Editing a minibinder against a HEAT repeat protein

The binder covers a helical surface of a PBS lyase HEAT domain repeat-containing protein from Methanotrichaceae, where aromatic and small aliphatic side chains lie among charged ones. The binder has 70 residues and meets this surface with its second and third helices and the loop between them.

Target sequence: MAEEKKETGKKETPGAVPLGETEAIDALAEPQVPENLPDATWSVEELAEVVARESNMLVRANAVNALAKKGGPDVVEPLVSALKDPEDPVKANALVGLAALGRDLVQDRMAELLLDRETNEEIRGGAAWILGEMMDEKSLDILKRAAEEDESPFVRVHAKASILAHEQARVPEKK

Starting binder: RRRRRRRRDDDDDDDDDEFEEILKELLELLAKDGNIFAFLAVVRLFKIKDLDEEDFIDFINEVARQAASQ

Modelled complex:
Amino acid sequence: MAEEKKETGKKETPGAVPLGETEAIDALAEPQVPENLPDATWSVEELAEVVARESNMLVRANAVNALAKKGGPDVVEPLVSALKDPEDPVKANALVGLAALGRDLVQDRMAELLLDRETNEEIRGGAAWILGEMMDEKSLDILKRAAEEDESPFVRVHAKASILAHEQARVPEKK
Amino acid sequence: RRRRRRRRDDDDDDDDDEFEEILKELLELLAKDGNIFAFLAVVRLFKIKDLDEEDFIDFINEVARQAASQ
Repeated sequence: MAEEKKETGKKETPGAVPLGETEAIDALAEPQVPENLPDATWSVEELAEVVARESNMLVRANAVNALAKKGGPDVVEPLVSALKDPEDPVKANALVGLAALGRDLVQDRMAELLLDRETNEEIRGGAAWILGEMMDEKSLDILKRAAEEDESPFVRVHAKASILAHEQARVPEKK
Repeated sequence: RRRRRRRRDDDDDDDDDEFEEILKELLELLAKDGNIFAFLAVVRLFKIKDLDEEDFIDFINEVARQAASQ
């Protein structure tokens, strides 16, 4: 009686470039870069999940840019979260993206971050930079307060730089 | 309103001293740990002063030279 045993389903790693050994190493050693990078056609919720959970920095940086491009009030908190990203390109895209959203969307949130002592100093310094793009008297007053009162030299110098930017750009039109 | 007045160039009432002090602090942050927000602050200040690309490159080389001497 020949009892044959069964089939065992064993899956192999996906095939890739026809370079054999290199393909196997890539399949075992590296995360795969998604073929469909996030863009502005994705929902805010999908993009925010990418920023929060994706291990690939390029994918996170693209999601941050997509959030900034979509705009609107719903993108503000995901972009604020991206200021904490460990990778500089993601942080830079978040900073510039928040500033590009404009005063009406971000000024109150940036003021809140800058003036809250529980917010870490890098995020407070980033908020000071963003307020430097707003070019209005309220942002200038907030920046002056931080430049005088914040305990962090990092935050104080960012506030001072943003004050200088306000003052050099505000050429008086009236006498 | 045609008050067009040439100032003598040897007058030094320029406020560039504050700009240079702030820039020096930011450059010390850059030299210390390469902080990306400090870098972006320097870029903004160069744009405000209308400094061109050659001036920016010269400035970055000066920062690198000072960091190497530390």

Each step applies edits to the parent, the best design so far, and is compared with it. All structures and outcomes come from a computer model's predictions of the interface, and none is measured.

Step 1. With L26F+N35H+A41H, predicted affinity rises. The binder's Ala41 only grazes the target's Trp129 and His158, whereas His41 packs against both, reaches Ala161 and Ser162, and hydrogen-bonds to His158 and Ser162. Phe26 keeps leucine's contact with the target's Val157 and adds His158 and Ala161. His35 stays against the target's Phe154 but lacks asparagine's hydrogen bond to Glu122. Fuller packing plausibly outweighs that loss, though no edit can be credited alone. All three are carried forward.

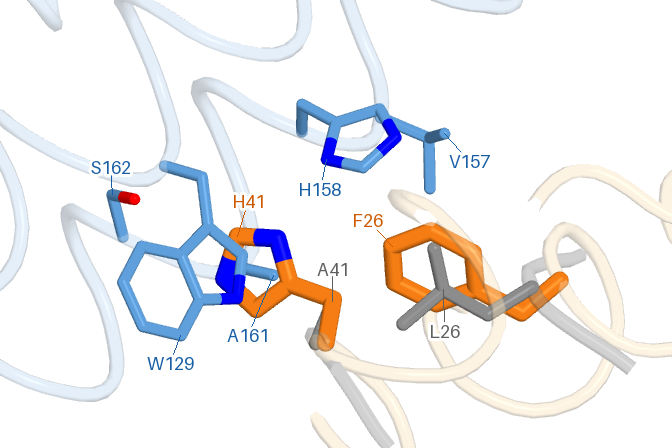
A41H and L26F near the target's Trp129, Val157 and His158, with old side chains gray, new ones orange and target residues blue. In every panel, a dashed line is a polar contact in that particular model; the text counts only contacts that most of the models share.

Step 2. D12S+F37L+R44E is a far poorer predicted binder, and its pose shifts. The parent's Arg44 lies against the target's Trp129, hydrogen-bonds to its backbone and to Ser162, and forms a salt bridge with Glu133. Glu44 gives this up and sets a negative charge beside Glu133, which probably repels it. Leu37 loses phenylalanine's contacts with the target's Leu83, Lys91, Glu122 and Gly126, leaning toward Trp129 and His158 instead. Binder position 12 makes no lasting contact either way.

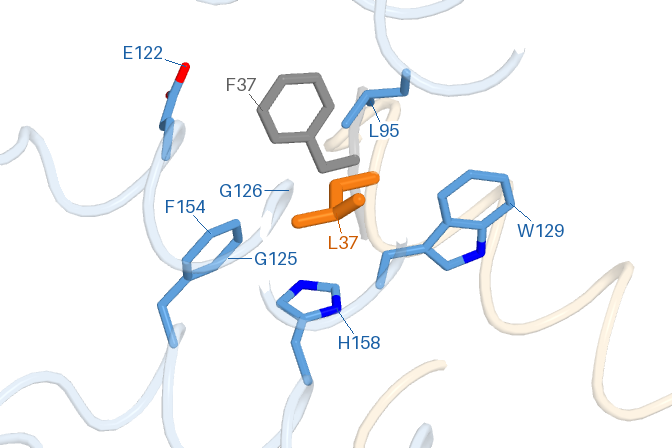
F37L among the target's Leu95, Glu122, Trp129 and His158.

Step 3. R6Y+F37K+R44M ranks far lower. The model cannot place this variant reliably, so any explanation rests on the parent's contacts. Lys37 would bring a positive charge near the target's Lys91 and the nonpolar Leu95, while Met44 cannot form arginine's salt bridge with Glu133. The binder's Arg6 has no steady contact to lose.

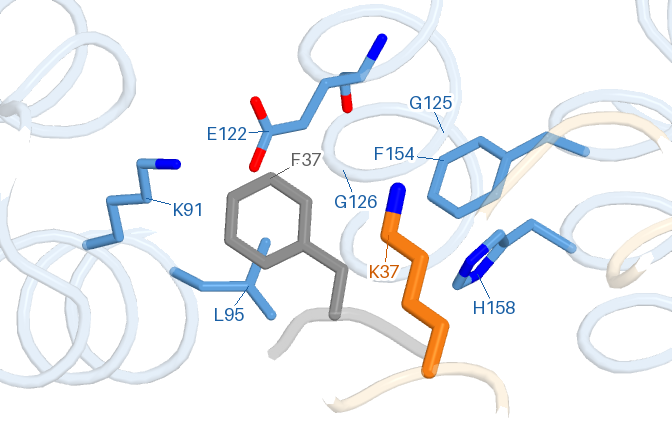
F37K, laid onto the parent's pose, near the target's Lys91, Leu95 and Glu122.

Step 4. The calculation strongly disfavors R6Q+A38G+L40S, again without a trustworthy pose. The parent's Leu40 rests on the target's Ala92, Leu95 and Trp129, a nonpolar patch that a small, polar serine would cover poorly. The binder's Ala38 makes little contact, but glycine there could loosen the third helix.

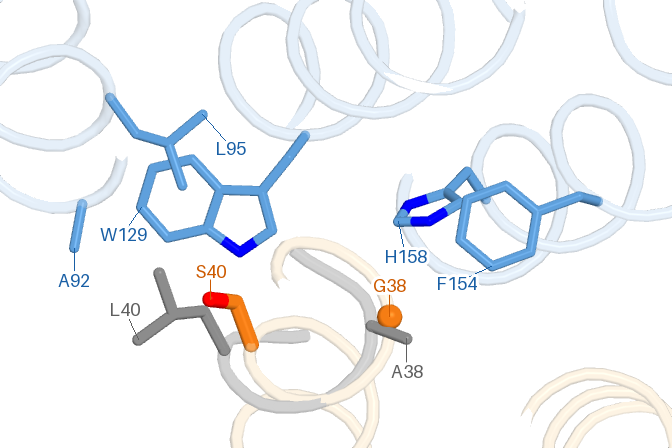
L40S and A38G with the target's Ala92, Leu95, Trp129 and Phe154.

Step 5. Predicted affinity falls sharply with F37Q+A38L+H41Y, and the binder's placement is uncertain. Gln37 replaces a well-packed ring with a polar amide. Tyr41 may be too large for the space histidine fills between the target's Trp129 and Ser162. Leu38 adds bulk near the target's Phe154, but its effect cannot be separated from the others.

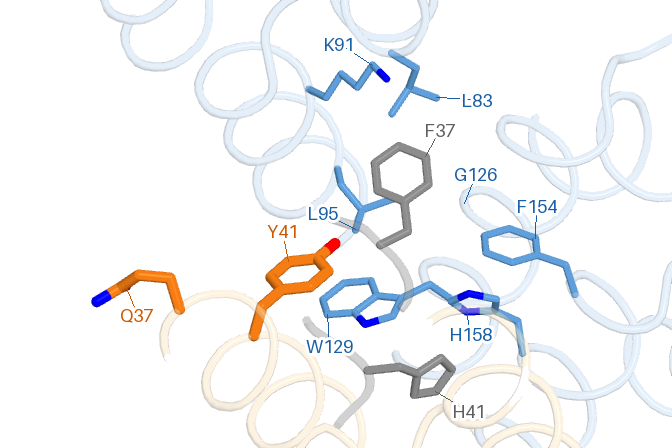
F37Q and H41Y, laid onto the parent's pose, near the target's Leu95, Trp129 and His158.

Step 6. I22L+L40A+L45F is computed to be highly unfavorable, with no dependable pose. All three edits stay nonpolar, which points to size or shape. Ala40 shortens the side chain covering the target's Leu95, Phe45 may crowd the target's Ala161, and Leu22 changes the branching of a residue fitted against Lys160, Ala161 and Leu164.

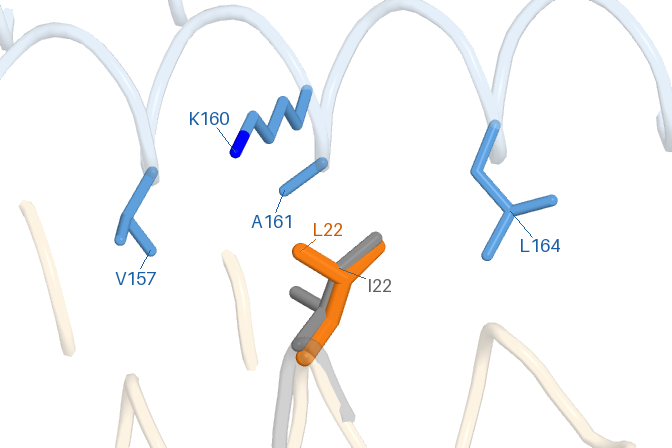
I22L beside the target's Lys160, Ala161 and Leu164.

Step 7. F37L+H41G+K49M ranks well below the parent, by a large margin. Gly41 retains only a glancing contact with the target's His158, losing histidine's packing and hydrogen bonds. Leu37 again leaves the target's Lys91 and Glu122 for Trp129 and His158. Met49 makes no steady contact, where lysine had brushed the target's Gln168. The binder's Arg44 is unedited this time, so the changes at 37 and 41 are the likeliest causes.

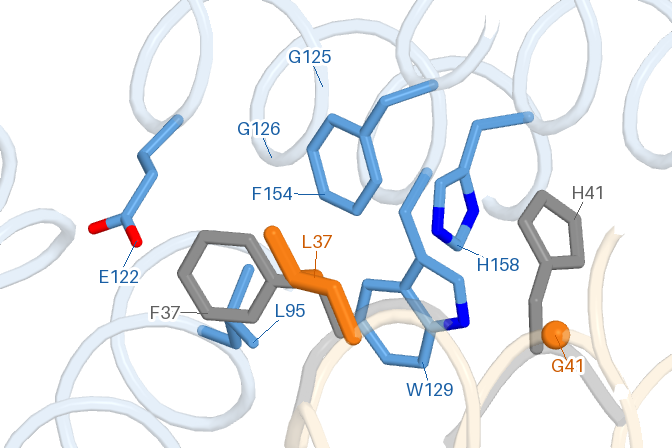
F37L and H41G near the target's Leu95, Trp129 and His158.

Step 8. A38L+K49M+D52S is a better predicted binder. Leu38 packs against the target's Phe154 and His158, which alanine hardly reaches. Met49 now lies on the target's Leu164 and Gln168, while binder position 52 stays clear of the interface. The added nonpolar contact probably helps, although the shares are unknown. Leu38 and Met49 appeared in steps 5 and 7, which suggests that their companion edits drove those losses. This design becomes the parent.

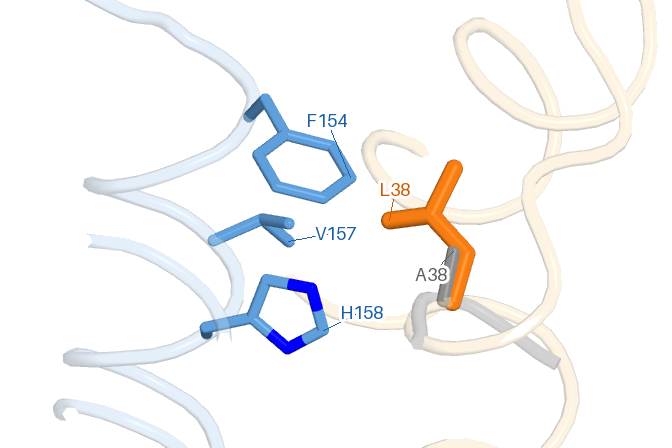
A38L beside the target's Phe154, Val157 and His158.

Step 9. H35Y+I36N+L45I sends predicted affinity steeply down and leaves the pose unresolved. In the current parent, His35 hydrogen-bonds to the target's Glu122 and touches Phe154, a fit the longer tyrosine may not reproduce. Asn36 removes the nonpolar surface that isoleucine lays against the target's Asp88 and Lys91. Ile45, branched close to the backbone, may sit less well on the target's Ala161.

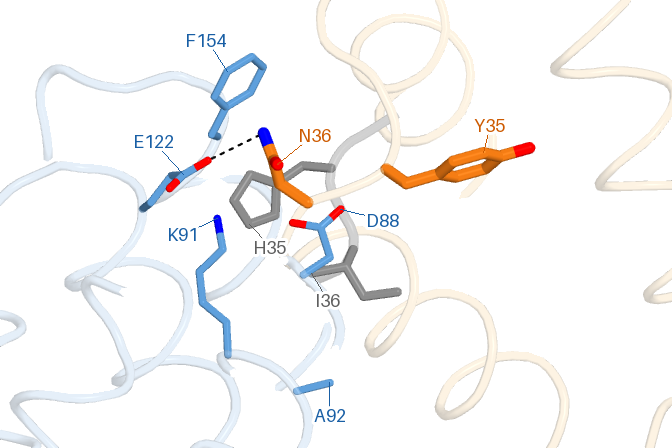
I36N and H35Y with the target's Asp88, Lys91, Glu122 and Phe154.

Step 10. E18R+L40M+I48A ranks about level with the parent. Arg18 gains a salt bridge with the target's Glu167, where glutamate had no steady contact. Met40 keeps the target's Ala92 and trades Trp129 for Leu95, while Ala48 keeps Ala165 but loses Gln168. The effects may each be small, or they may cancel. The parent is retained.

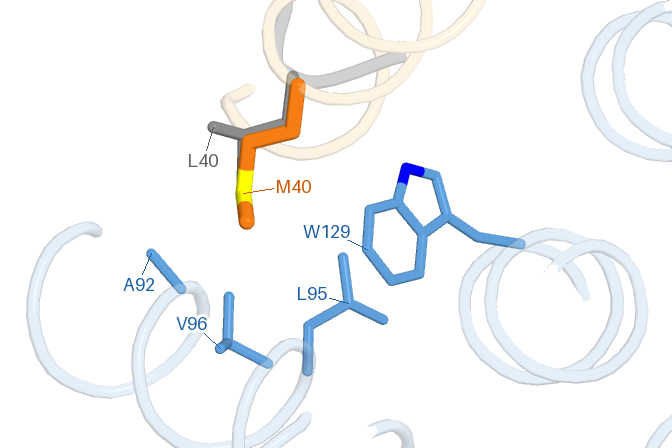
L40M near the target's Ala92, Leu95 and Trp129.

Step 11. L29V+H35K+D50Q is heavily disfavored by the calculation, which finds no convincing placement. Valine may be too short to reach the target's Pro153 and Val157 as the binder's Leu29 does. Lys35 could in principle pair with the target's Glu122, but it lacks a compact, flat group to rest on Phe154. The binder's Asp50 has no regular partner on the target.

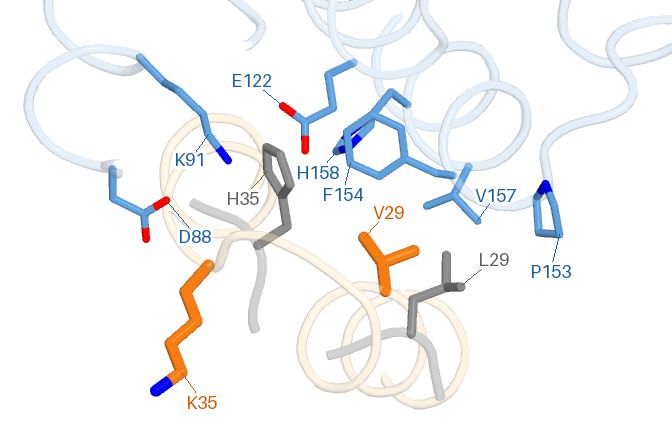
L29V and H35K near the target's Glu122, Pro153, Phe154 and Val157.

Step 12. R5K+F26Y+I36F is a much poorer predicted binder, and its pose is unreliable. The parent's Phe26 sits on the target's Val157 and Ala161, whose side chains offer no partner for a tyrosine hydroxyl. Phe36 may be too bulky beside the target's Asp88 and Lys91. Binder position 5 makes no steady contact and is a less likely cause.

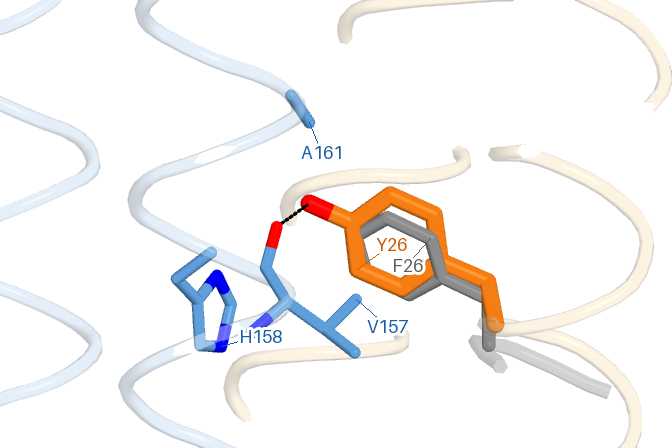
F26Y beside the target's Val157, His158 and Ala161.

Step 13. With E25R+F37L+R44K, predicted affinity falls a long way and no clear pose emerges. Arg25 would turn the binder's salt bridge with the target's Lys160 into a meeting of like charges. Lys44 keeps its charge but probably cannot match arginine's spread of hydrogen bonds. Leu37 again accompanies a large loss, though it is never tested alone.

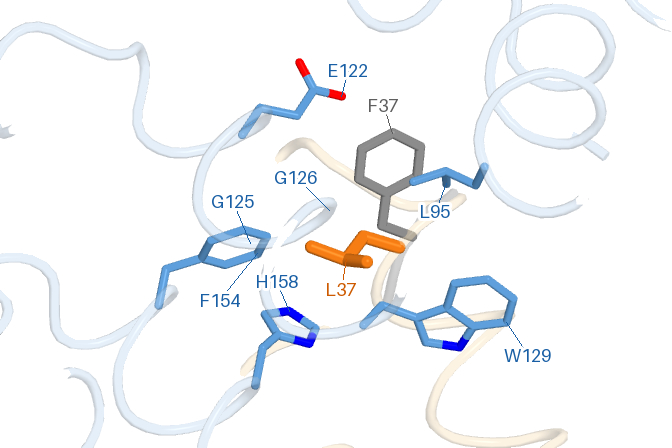
F37L with the target's Leu95, Glu122, Gly126 and Phe154.

Step 14. F26L+L40M+H41Q leaves predicted affinity essentially unchanged. Gln41 still packs against the target's Trp129, His158 and Ala161 and hydrogen-bonds to His158, so it appears to do much of histidine's job. Leu26 keeps the target's Val157 but loses Ala161. Met40 again covers the target's Ala92 and Leu95. The parent stands.

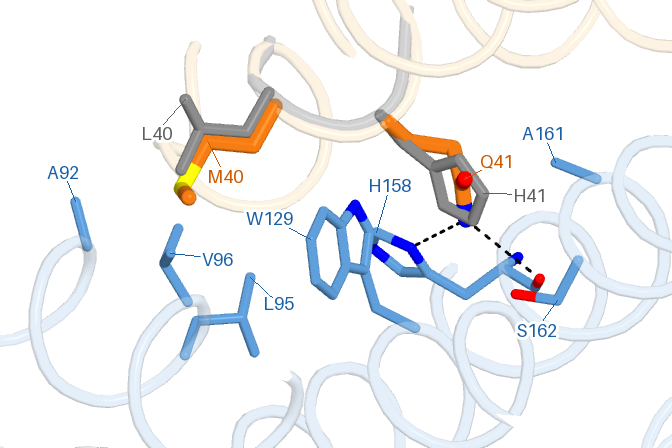
H41Q and L40M near the target's Leu95, Trp129, His158 and Ala161.

Step 15. I22L+L45Q+I48R is computed to be very unfavorable, and the binder shifts on the target. Leu22 loses isoleucine's hold on the target's Lys160, Ala161 and Leu164. Gln45 touches Ala165 in place of Ala161, and Arg48 keeps Ala165 but loses Gln168. Polar side chains probably suit this largely nonpolar stretch poorly, although Leu22, also present in step 6, may contribute.

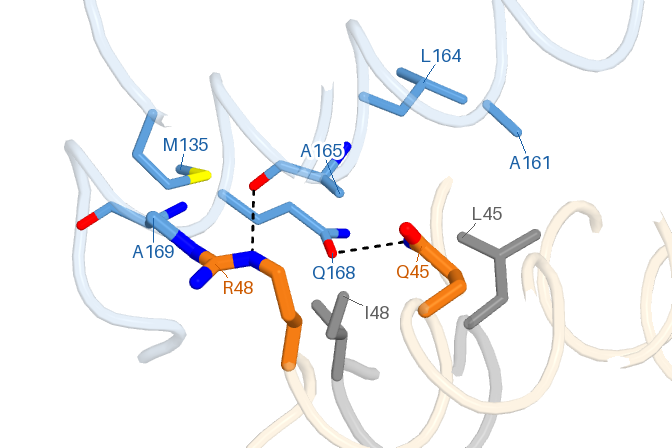
I48R and L45Q near the target's Ala161, Leu164, Ala165 and Gln168.

The best design is the one from step 8, carrying L26F+N35H+A38L+A41H+K49M+D52S. It ranks far above the starting binder, and its interface is predicted with confidence.

Final binder: RRRRRRRRDDDDDDDDDEFEEILKEFLELLAKDGHIFLFLHVVRLFKIMDLSEEDFIDFINEVARQAASQ

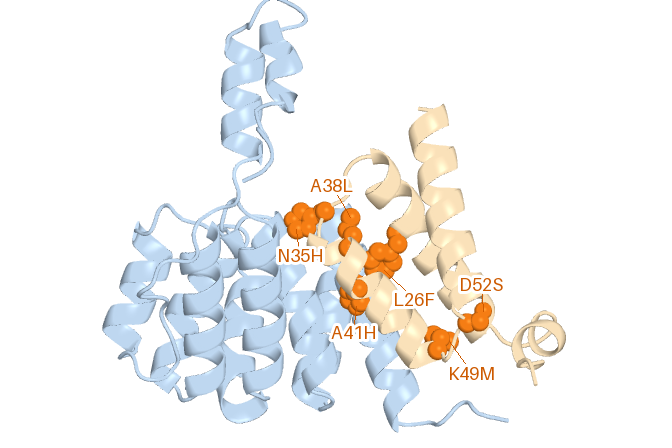
The final complex, with the target pale blue, the binder pale orange and side chains that differ from the start as orange spheres.

Because the edits come in groups, the preferences of single positions remain inferences. At the center of the interface, the predictions favor binder Phe37 against the target's Lys91, Leu95 and Gly126, and Arg44 between Trp129, Glu133 and Ser162. Between these, position 40 suits a long nonpolar side chain, leucine or methionine, and position 41 suits histidine or glutamine, which both pack and hydrogen-bond to the target's His158.

Around this center, the predictions favor binder His35 by the target's Glu122, Ile36 by Lys91, Leu38 on Phe154, and Leu29 with Phe26 or Leu26 on Val157. Binder Ile22, Leu45 and Met49 supply nonpolar cover from the target's Ala161 to Gln168, and Glu25 complements its Lys160.

The calculations argue against replacing binder Phe37 or Arg44, even with similar residues, against very small side chains at 40 or glycine in the third helix, and against new aromatic bulk at 35, 36, 41 or 45. They also disfavor designs that add polar groups to the nonpolar patches or place like charges opposite the target's Glu133 and Lys160.